# Antibody swaps against a bacterial hydrolase

The binder, an antibody Fv, covers several helices and a loop of a bacterial hydrolase, a surface mixing charged and aromatic side chains. All structures and binding effects here are computed predictions, not experimental measurements.

Target: METSEPKILFFDIGGVLLTNGWGHDSRKLAAERFGLNYDELNTLHNYIFNVFEIGNITLDEYLDTVIFNHPRDFTREDFKEFVYSRSKELPGLLQWMKEWKRDCGFRVISINNEGKELNTYRVKKFKLHECFDAFVSSCDVKMRKPDPNIFLLALGIAQARPEQCYYFDDRIFQVETAKSLGMHAYHHTSFEETKAILERIKKEISQPQ

Starting binder: VH: EVQLQESGAELMKPGASVKISCKATGYDFEGYRMEWIKQRPGHSLEWIGEIDLPEGKLYYNEKVKGKVTFTADASSNTAYMQLSSLTSEDSAVYYCARTGFDDGYWGQGTTLTVSS VL: DIELTQSPATLSVTPGDSVSLSCRASQSIRSFLHWYQQKSHESPRLLIKYAKKLMSGIPSRFSGSGSGTDFTLSINSVETEDFGVYFCQQEYSKNPTFGGGTKLDIK

Predicted structure:
């Protein structure tokens, strides 16, 4: 039986295709560079970051709480430039997937936690639309991983059953959540390992039956 | 290394428009703000405004609102400043600059002369 | 707009002298004052940010001090390449402004 059944790839972005951006390492580096107390910064961050990631506060409001709660010897603009500078492409996978996707007919959809301003910047700067057909981003849908509802929303948007879907994330807990919903989920650890999995999936679909 | 290369000197008539370019190399163009500064002969420096490339926002000195327009082309790593309705008061050297927490970089300046 | 008043307008010195250049703000700008050097026919060069932070590649003979309304740029043992005009700039307000400059001339 010939089928037009869709094959759906869901990807995390941070720690898979791009750096995490404003992650733990970046906050630690910011504390060193700008002379901040890291423990205080990280405590305040942990208090409010979920609200930022679901898009309920702006980057400026987040920074007011976490950084500019005291007079500082640097401008907001200098600090924001540092924050944005932490977004970089990880070697290989994004560029390879842009090419690979053209040959395989998969739909590629993100499921990513990210604040609105950072998400907008990263999508534009790294031209993620060239790889992704859609973005299920926490800042736009008001839900974040590991809440299973963001995965259920993504499945509904894709109009796909979980067993039709493959999920890649560098966070083990997110992979476990996707598995519990019936998806073929993989823990991303390296470009080469993820490339090998994707090539195997493509090969299995392309084999004559 | 970081370089900001501006377009060449311009000789213009009153009432015309001109577009000054600033080509950036050696850094991540879209990740940083870029400022524009005016200096008339024998005068101090005057901030014209900035392009906030990460957020896609433009800021102008109120004194030049309506005269100046900023644009940018990420594919060529080039920022532009257009001045309209030129008068002799617009004769100056125009600089682009990218300043950050640890360093600052300036273009070589573009001399604009407006004369009848 | 925040006005910055620089004094003196011109300062004539012999190489090896130590000098101080003054910048006074019309209101408190905390530490948001920057210092620039401009030599004849060149673009400005950022020396000091945030009143006291020496920029990369700037010789250690340059230093900045002050906060609030009164700021000083100091040059310890002036060298021949230091002659030119020095500008202060505030970045406290959303409309950054520059001082009128101090010309450092050879005596």

H: and L: mark the binder's heavy and light chains; unprefixed residues are the target's. Numbering is sequential along each chain. Each round modifies the reference, the best design so far.

## Round 1: H:T99->S/L:Y50->N

Problem: H:T99 grazes D78 and E81, while L:Y50 lies against D73, F74 and T75, hydrogen-bonding to T75 and D78. What do smaller polar residues do?

Solution: The variant badly underperforms in silico, yielding no reliable pose. Losing the well-connected tyrosine is the likelier cause.

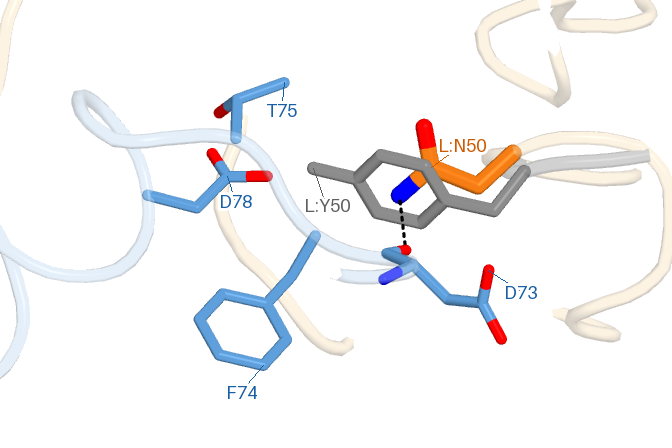
L:Y50->N beside D73, F74, T75 and D78, with the old side chain gray, the new orange and target residues blue. Each close-up shows one of several predicted models, with close polar atoms joined by dashes; a bond that most other predictions lack is treated as absent in the text.

## Round 2: H:Y32->Q/H:D102->R

Problem: H:Y32 rests on E81, and H:D102 forms a salt bridge with R33. How do glutamine and a charge reversal fare?

Solution: Computed binding drops sharply, and the pose is uncertain. Arginine may repel R33, though the lost ring could also matter.

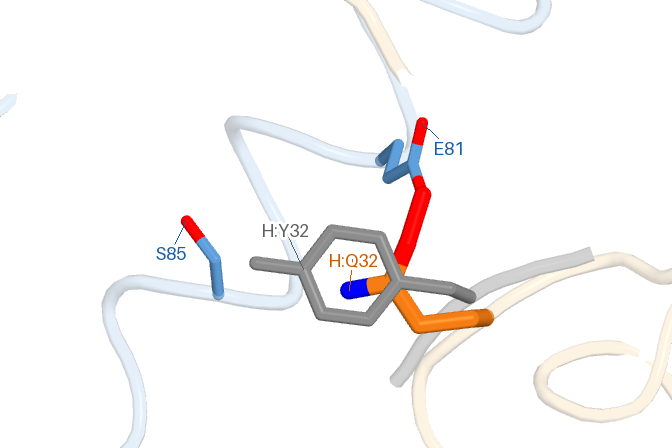
H:Y32->Q beside E81 and S85.

## Round 3: H:G100->A/L:F32->L

Problem: H:G100 skims D78 and E81; L:F32 sits against D73 and F74. What changes with aliphatic side chains?

Solution: Predicted binding holds roughly level, so the reference stays. Both positions keep their contacts, suggesting the ring is dispensable. L:S31 trades its D73 hydrogen bond for packing.

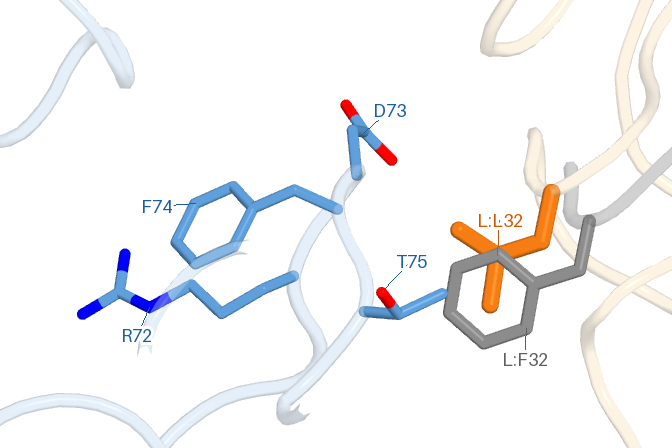
L:F32->L beside R72, D73, F74 and T75.

## Round 4: H:R33->N/H:G100->H/H:F101->Y

Problem: H:R33 touches E77 and salt-bridges D78 and E81, which H:G100 skims. H:F101 nestles against R33, F34, F74 and D78. What follows from replacing all three?

Solution: The variant is expected to be a much weaker binder, with no dependable pose. Neutralizing the arginine probably hurts, and the larger residues may crowd the interface.

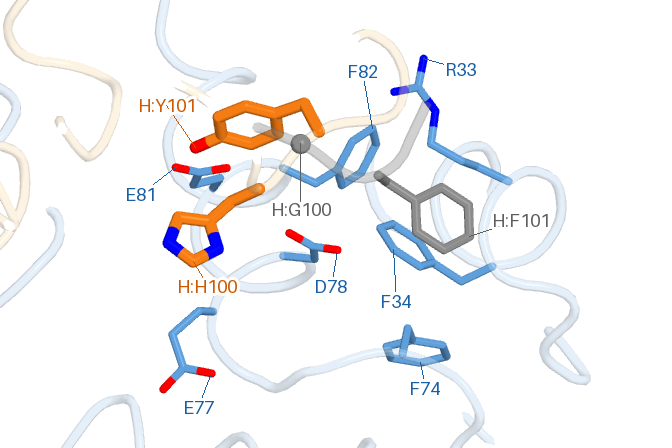
H:F101->Y/H:G100->H, laid onto the reference pose, near R33, F34, F74, D78 and E81.

## Round 5: H:E30->D/H:R33->N

Problem: H:E30 brushes Y121, K124 and K125, while H:R33 pairs with D78 and E81. How do shorter side chains perform?

Solution: The modelled interaction gets far weaker, again without a trustworthy pose. Since the other swap is conservative and peripheral, suspicion falls on losing H:R33.

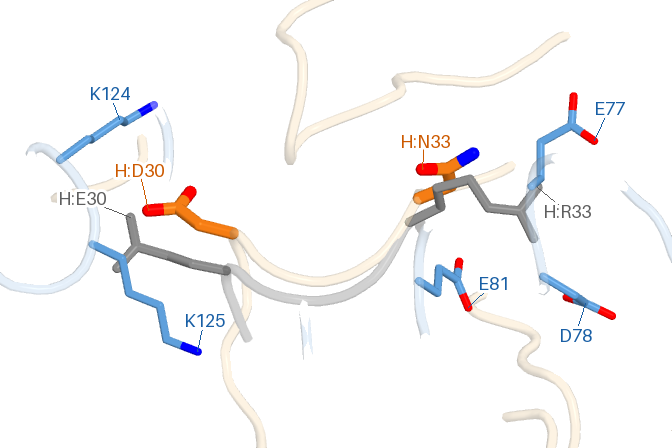
H:R33->N/H:E30->D near E77, D78, E81, K124 and K125.

## Round 6: H:G100->S/L:F32->L

Problem: H:G100 borders D78 and E81, and L:F32 contacts D73 and F74. What happens when serine accompanies the leucine?

Solution: Computed binding goes up, and this becomes the reference. Both positions keep their partners, while L:S31 loses its D73 hydrogen bond. Only serine versus alanine distinguishes this from round 3, pointing to the hydroxyl, although the contacts do not explain why.

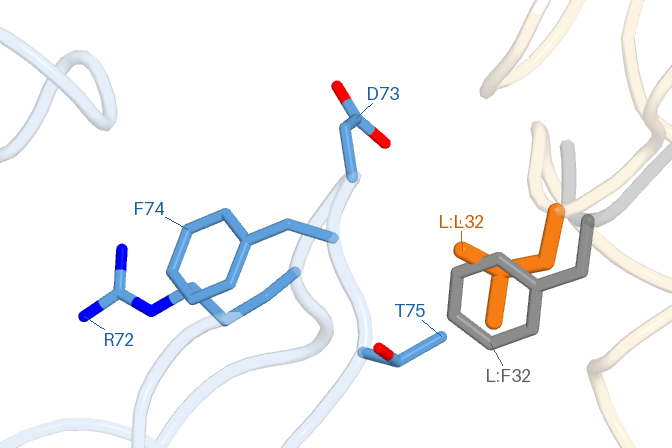
L:F32->L with R72, D73, F74 and T75.

## Round 7: H:G31->W/H:P54->I/L:R30->F

Problem: H:G31 lightly touches E81 and Y121, and H:P54 rests on Y84 and Y121. L:R30 contacts P71 and hydrogen-bonds to R72's backbone. What does hydrophobic bulk do?

Solution: It underperforms in silico. Tryptophan reaches Y121, K124 and K125, and isoleucine keeps proline's partners, but phenylalanine retains only P71. The lost hydrogen bond or proline's rigidity may outweigh the added packing.

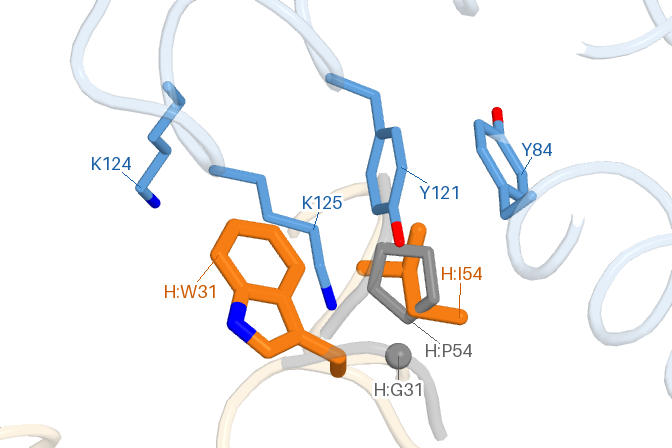
H:G31->W/H:P54->I near Y84, Y121, K124 and K125.

## Round 8: H:G31->T/L:E91->A

Problem: H:G31 just reaches E81 and Y121, while L:E91 leans on T75. What comes of enlarging one and trimming the other?

Solution: The modelled interaction gets stronger, and both swaps are kept. Threonine packs against S85 and hydrogen-bonds to Y121 and K125. Alanine hardly reaches T75, and L:S31 regains its D73 bond. Either the new bonds or removing an acid near an acidic patch could help.

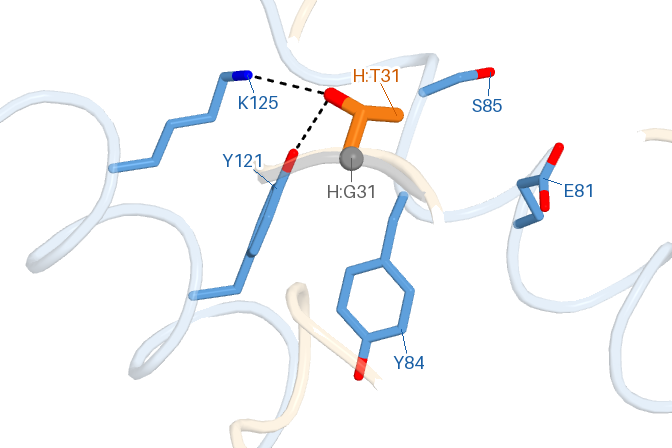
H:G31->T among E81, Y84, S85, Y121 and K125.

## Round 9: H:D28->S/L:L32->F

Problem: H:D28 salt-bridges K125, and L:L32 lies against D73 and F74. How do serine and a restored ring compare?

Solution: Computed binding goes down. Phenylalanine keeps leucine's partners and H:F101 picks up F74, but serine offers K125 only a hydrogen bond. The missing charge is a plausible cause.

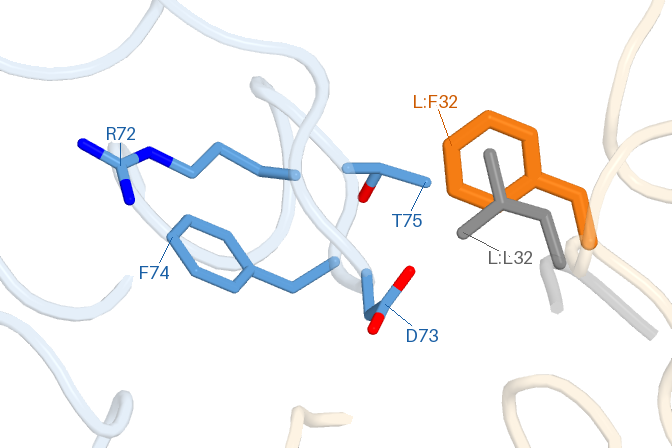
L:L32->F beside R72, D73, F74 and T75.

## Round 10: H:F101->W/L:R30->F

Problem: H:F101 sits on R33 and F34; L:R30 holds P71 and R72's backbone. What is the effect of these aromatic replacements?

Solution: A weaker binder is expected. Tryptophan adds contact with F74, but phenylalanine again forfeits the R72 hydrogen bond, which may cost more.

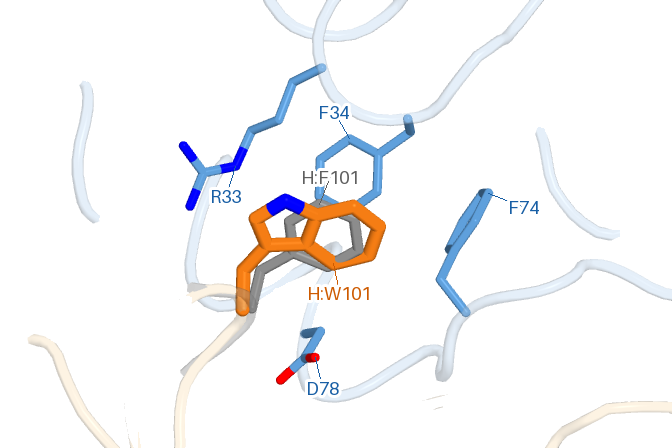
H:F101->W near R33, F34, F74 and D78.

## Round 11: H:E55->D/L:R30->W

Problem: H:E55 salt-bridges K80 and both packs against and hydrogen-bonds to Y84. L:R30 meets P71 and R72. How do a shorter acid and an indole fare?

Solution: The pair underperforms in silico. Aspartate seems too short, scarcely reaching K80 or Y84, and tryptophan keeps P71 without the R72 bond. Either loss could be responsible.

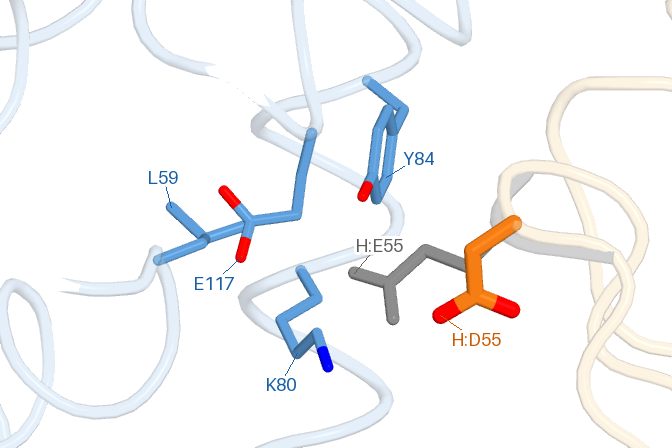
H:E55->D near L59, K80, Y84 and E117.

## Round 12: H:T31->I/H:E55->V

Problem: H:T31 touches S85 and bonds to Y121 and K125; H:E55 engages K80 and Y84. What happens with nonpolar branched residues?

Solution: Computed binding falls steeply. Isoleucine merely packs against Y121 and K125, while valine meets E117 instead. H:D28 loses its salt bridge, L:Y50 leaves D73, and L:R30 exchanges R72 for a salt bridge with D73. The replaced polar groups probably helped position the binder.

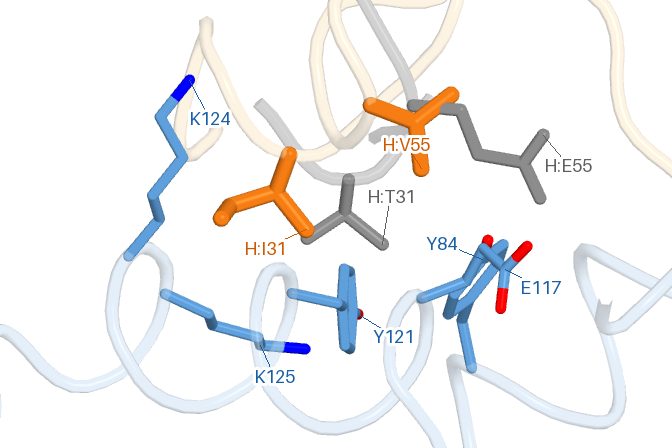
H:T31->I/H:E55->V near Y84, E117, Y121, K124 and K125, with the old binder laid onto the new pose.

## Round 13: H:R33->V/H:T99->N/H:F101->R

Problem: H:R33 engages E77, D78 and E81, H:T99 grazes E81, and H:F101 covers R33 and F34. What does relocating the positive charge do?

Solution: The modelled interaction becomes much weaker, and the pose moves. Valine makes no lasting contact, asparagine skims D78, and arginine touches F34 and bonds to R33's backbone. Light-chain contacts with D73 and T75 are lost. The new arginine apparently cannot replace the original salt bridges.

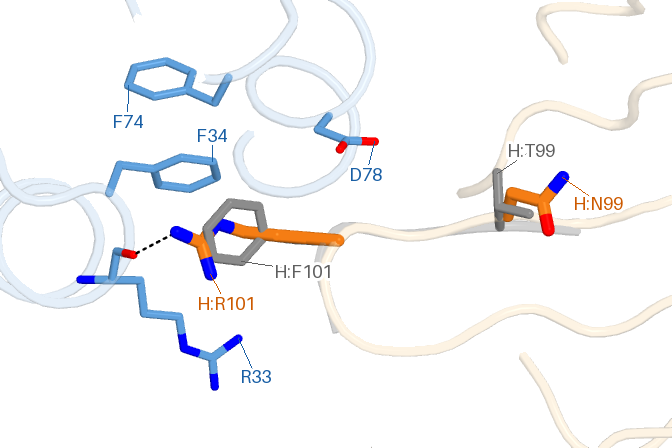
H:F101->R/H:T99->N near R33, F34, F74 and D78.

## Round 14: H:D52->S/H:T99->V/L:K94->R

Problem: Neither H:D52 nor L:K94 consistently touches the target, and H:T99 only brushes E81. What do swaps at these positions bring?

Solution: The variant outperforms in silico and becomes the reference. Arginine packs against and salt-bridges E77, and H:R33 regains a backbone hydrogen bond with E81. Serine stays clear; valine skims D78 and E81. The new charge pair is a likely contributor, though no swap is tested alone.

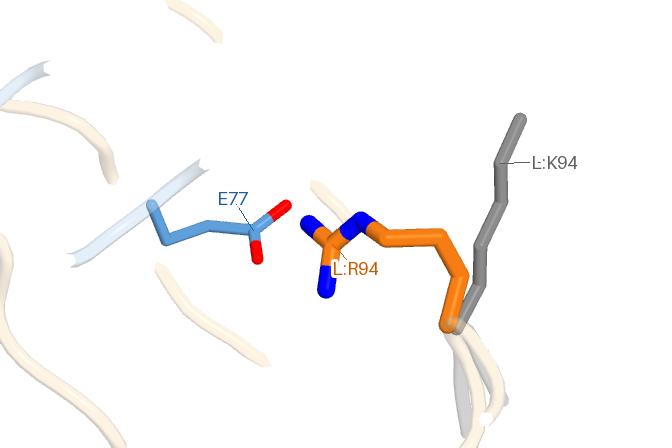
L:K94->R beside E77.

## Round 15: H:M34->I/H:G56->D

Problem: H:M34 and H:G56 both lack persistent target contacts. What do isoleucine and aspartate change?

Solution: Computed binding is about the same, and neither swap is kept. Isoleucine stays off the target, while aspartate salt-bridges K124. Giving up water or glycine's flexibility may offset that pairing.

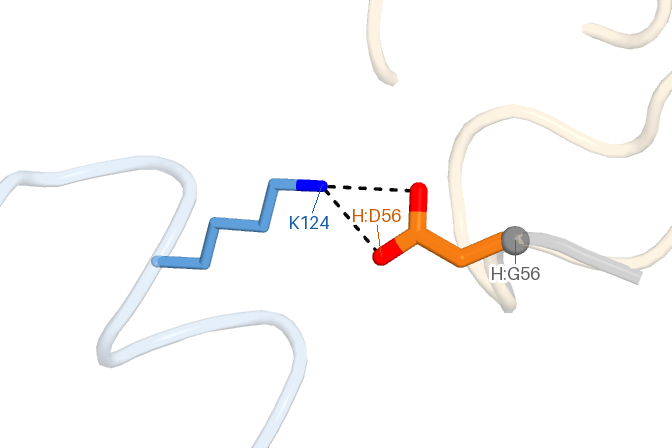
H:G56->D beside K124.

## The resulting design

The best design comes from round 14 and carries H:G31->T/H:D52->S/H:T99->V/H:G100->S/L:F32->L/L:E91->A/L:K94->R. It is expected to be a far stronger binder than the start, with a confidently modelled interface.

Final binder: VH: EVQLQESGAELMKPGASVKISCKATGYDFETYRMEWIKQRPGHSLEWIGEISLPEGKLYYNEKVKGKVTFTADASSNTAYMQLSSLTSEDSAVYYCARVSFDDGYWGQGTTLTVSS VL: DIELTQSPATLSVTPGDSVSLSCRASQSIRSLLHWYQQKSHESPRLLIKYAKKLMSGIPSRFSGSGSGTDFTLSINSVETEDFGVYFCQQAYSRNPTFGGGTKLDIK

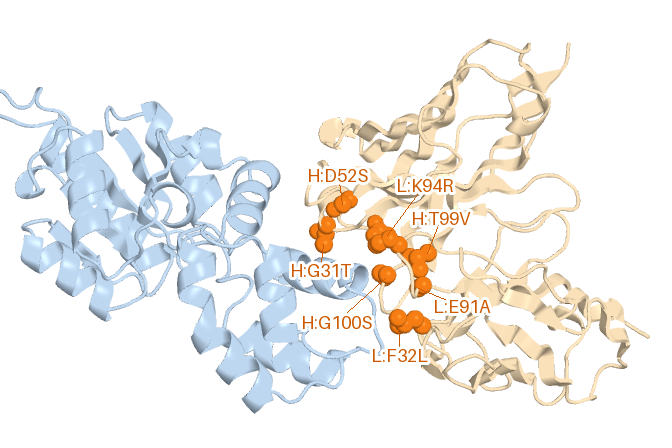
The final complex, with the target pale blue, the binder pale orange and changed side chains as orange spheres.

## What this target wants

The predictions favor complementary charges with enough reach. H:R33 and L:K49 meet the acidic patch of D78 and E81, and L:R94 meets E77. Acids at H:28, H:55 and H:102 pair with K125, K80 and R33, with glutamate preferred at H:55.

They also favor small hydroxyl residues at H:31 and H:100, and arginine at L:30 to bond with R72's backbone. Packing comes from H:Y32, H:P54, H:F101, L:L32 and L:Y50, whose ring and hydroxyl suit the D73–T75 loop.

The models argue against removing H:R33, shrinking L:Y50, reversing H:D102's charge or trading hydrogen bonds for hydrophobic bulk. These preferences are inferred from combined swaps, and an added contact does not always improve predicted binding.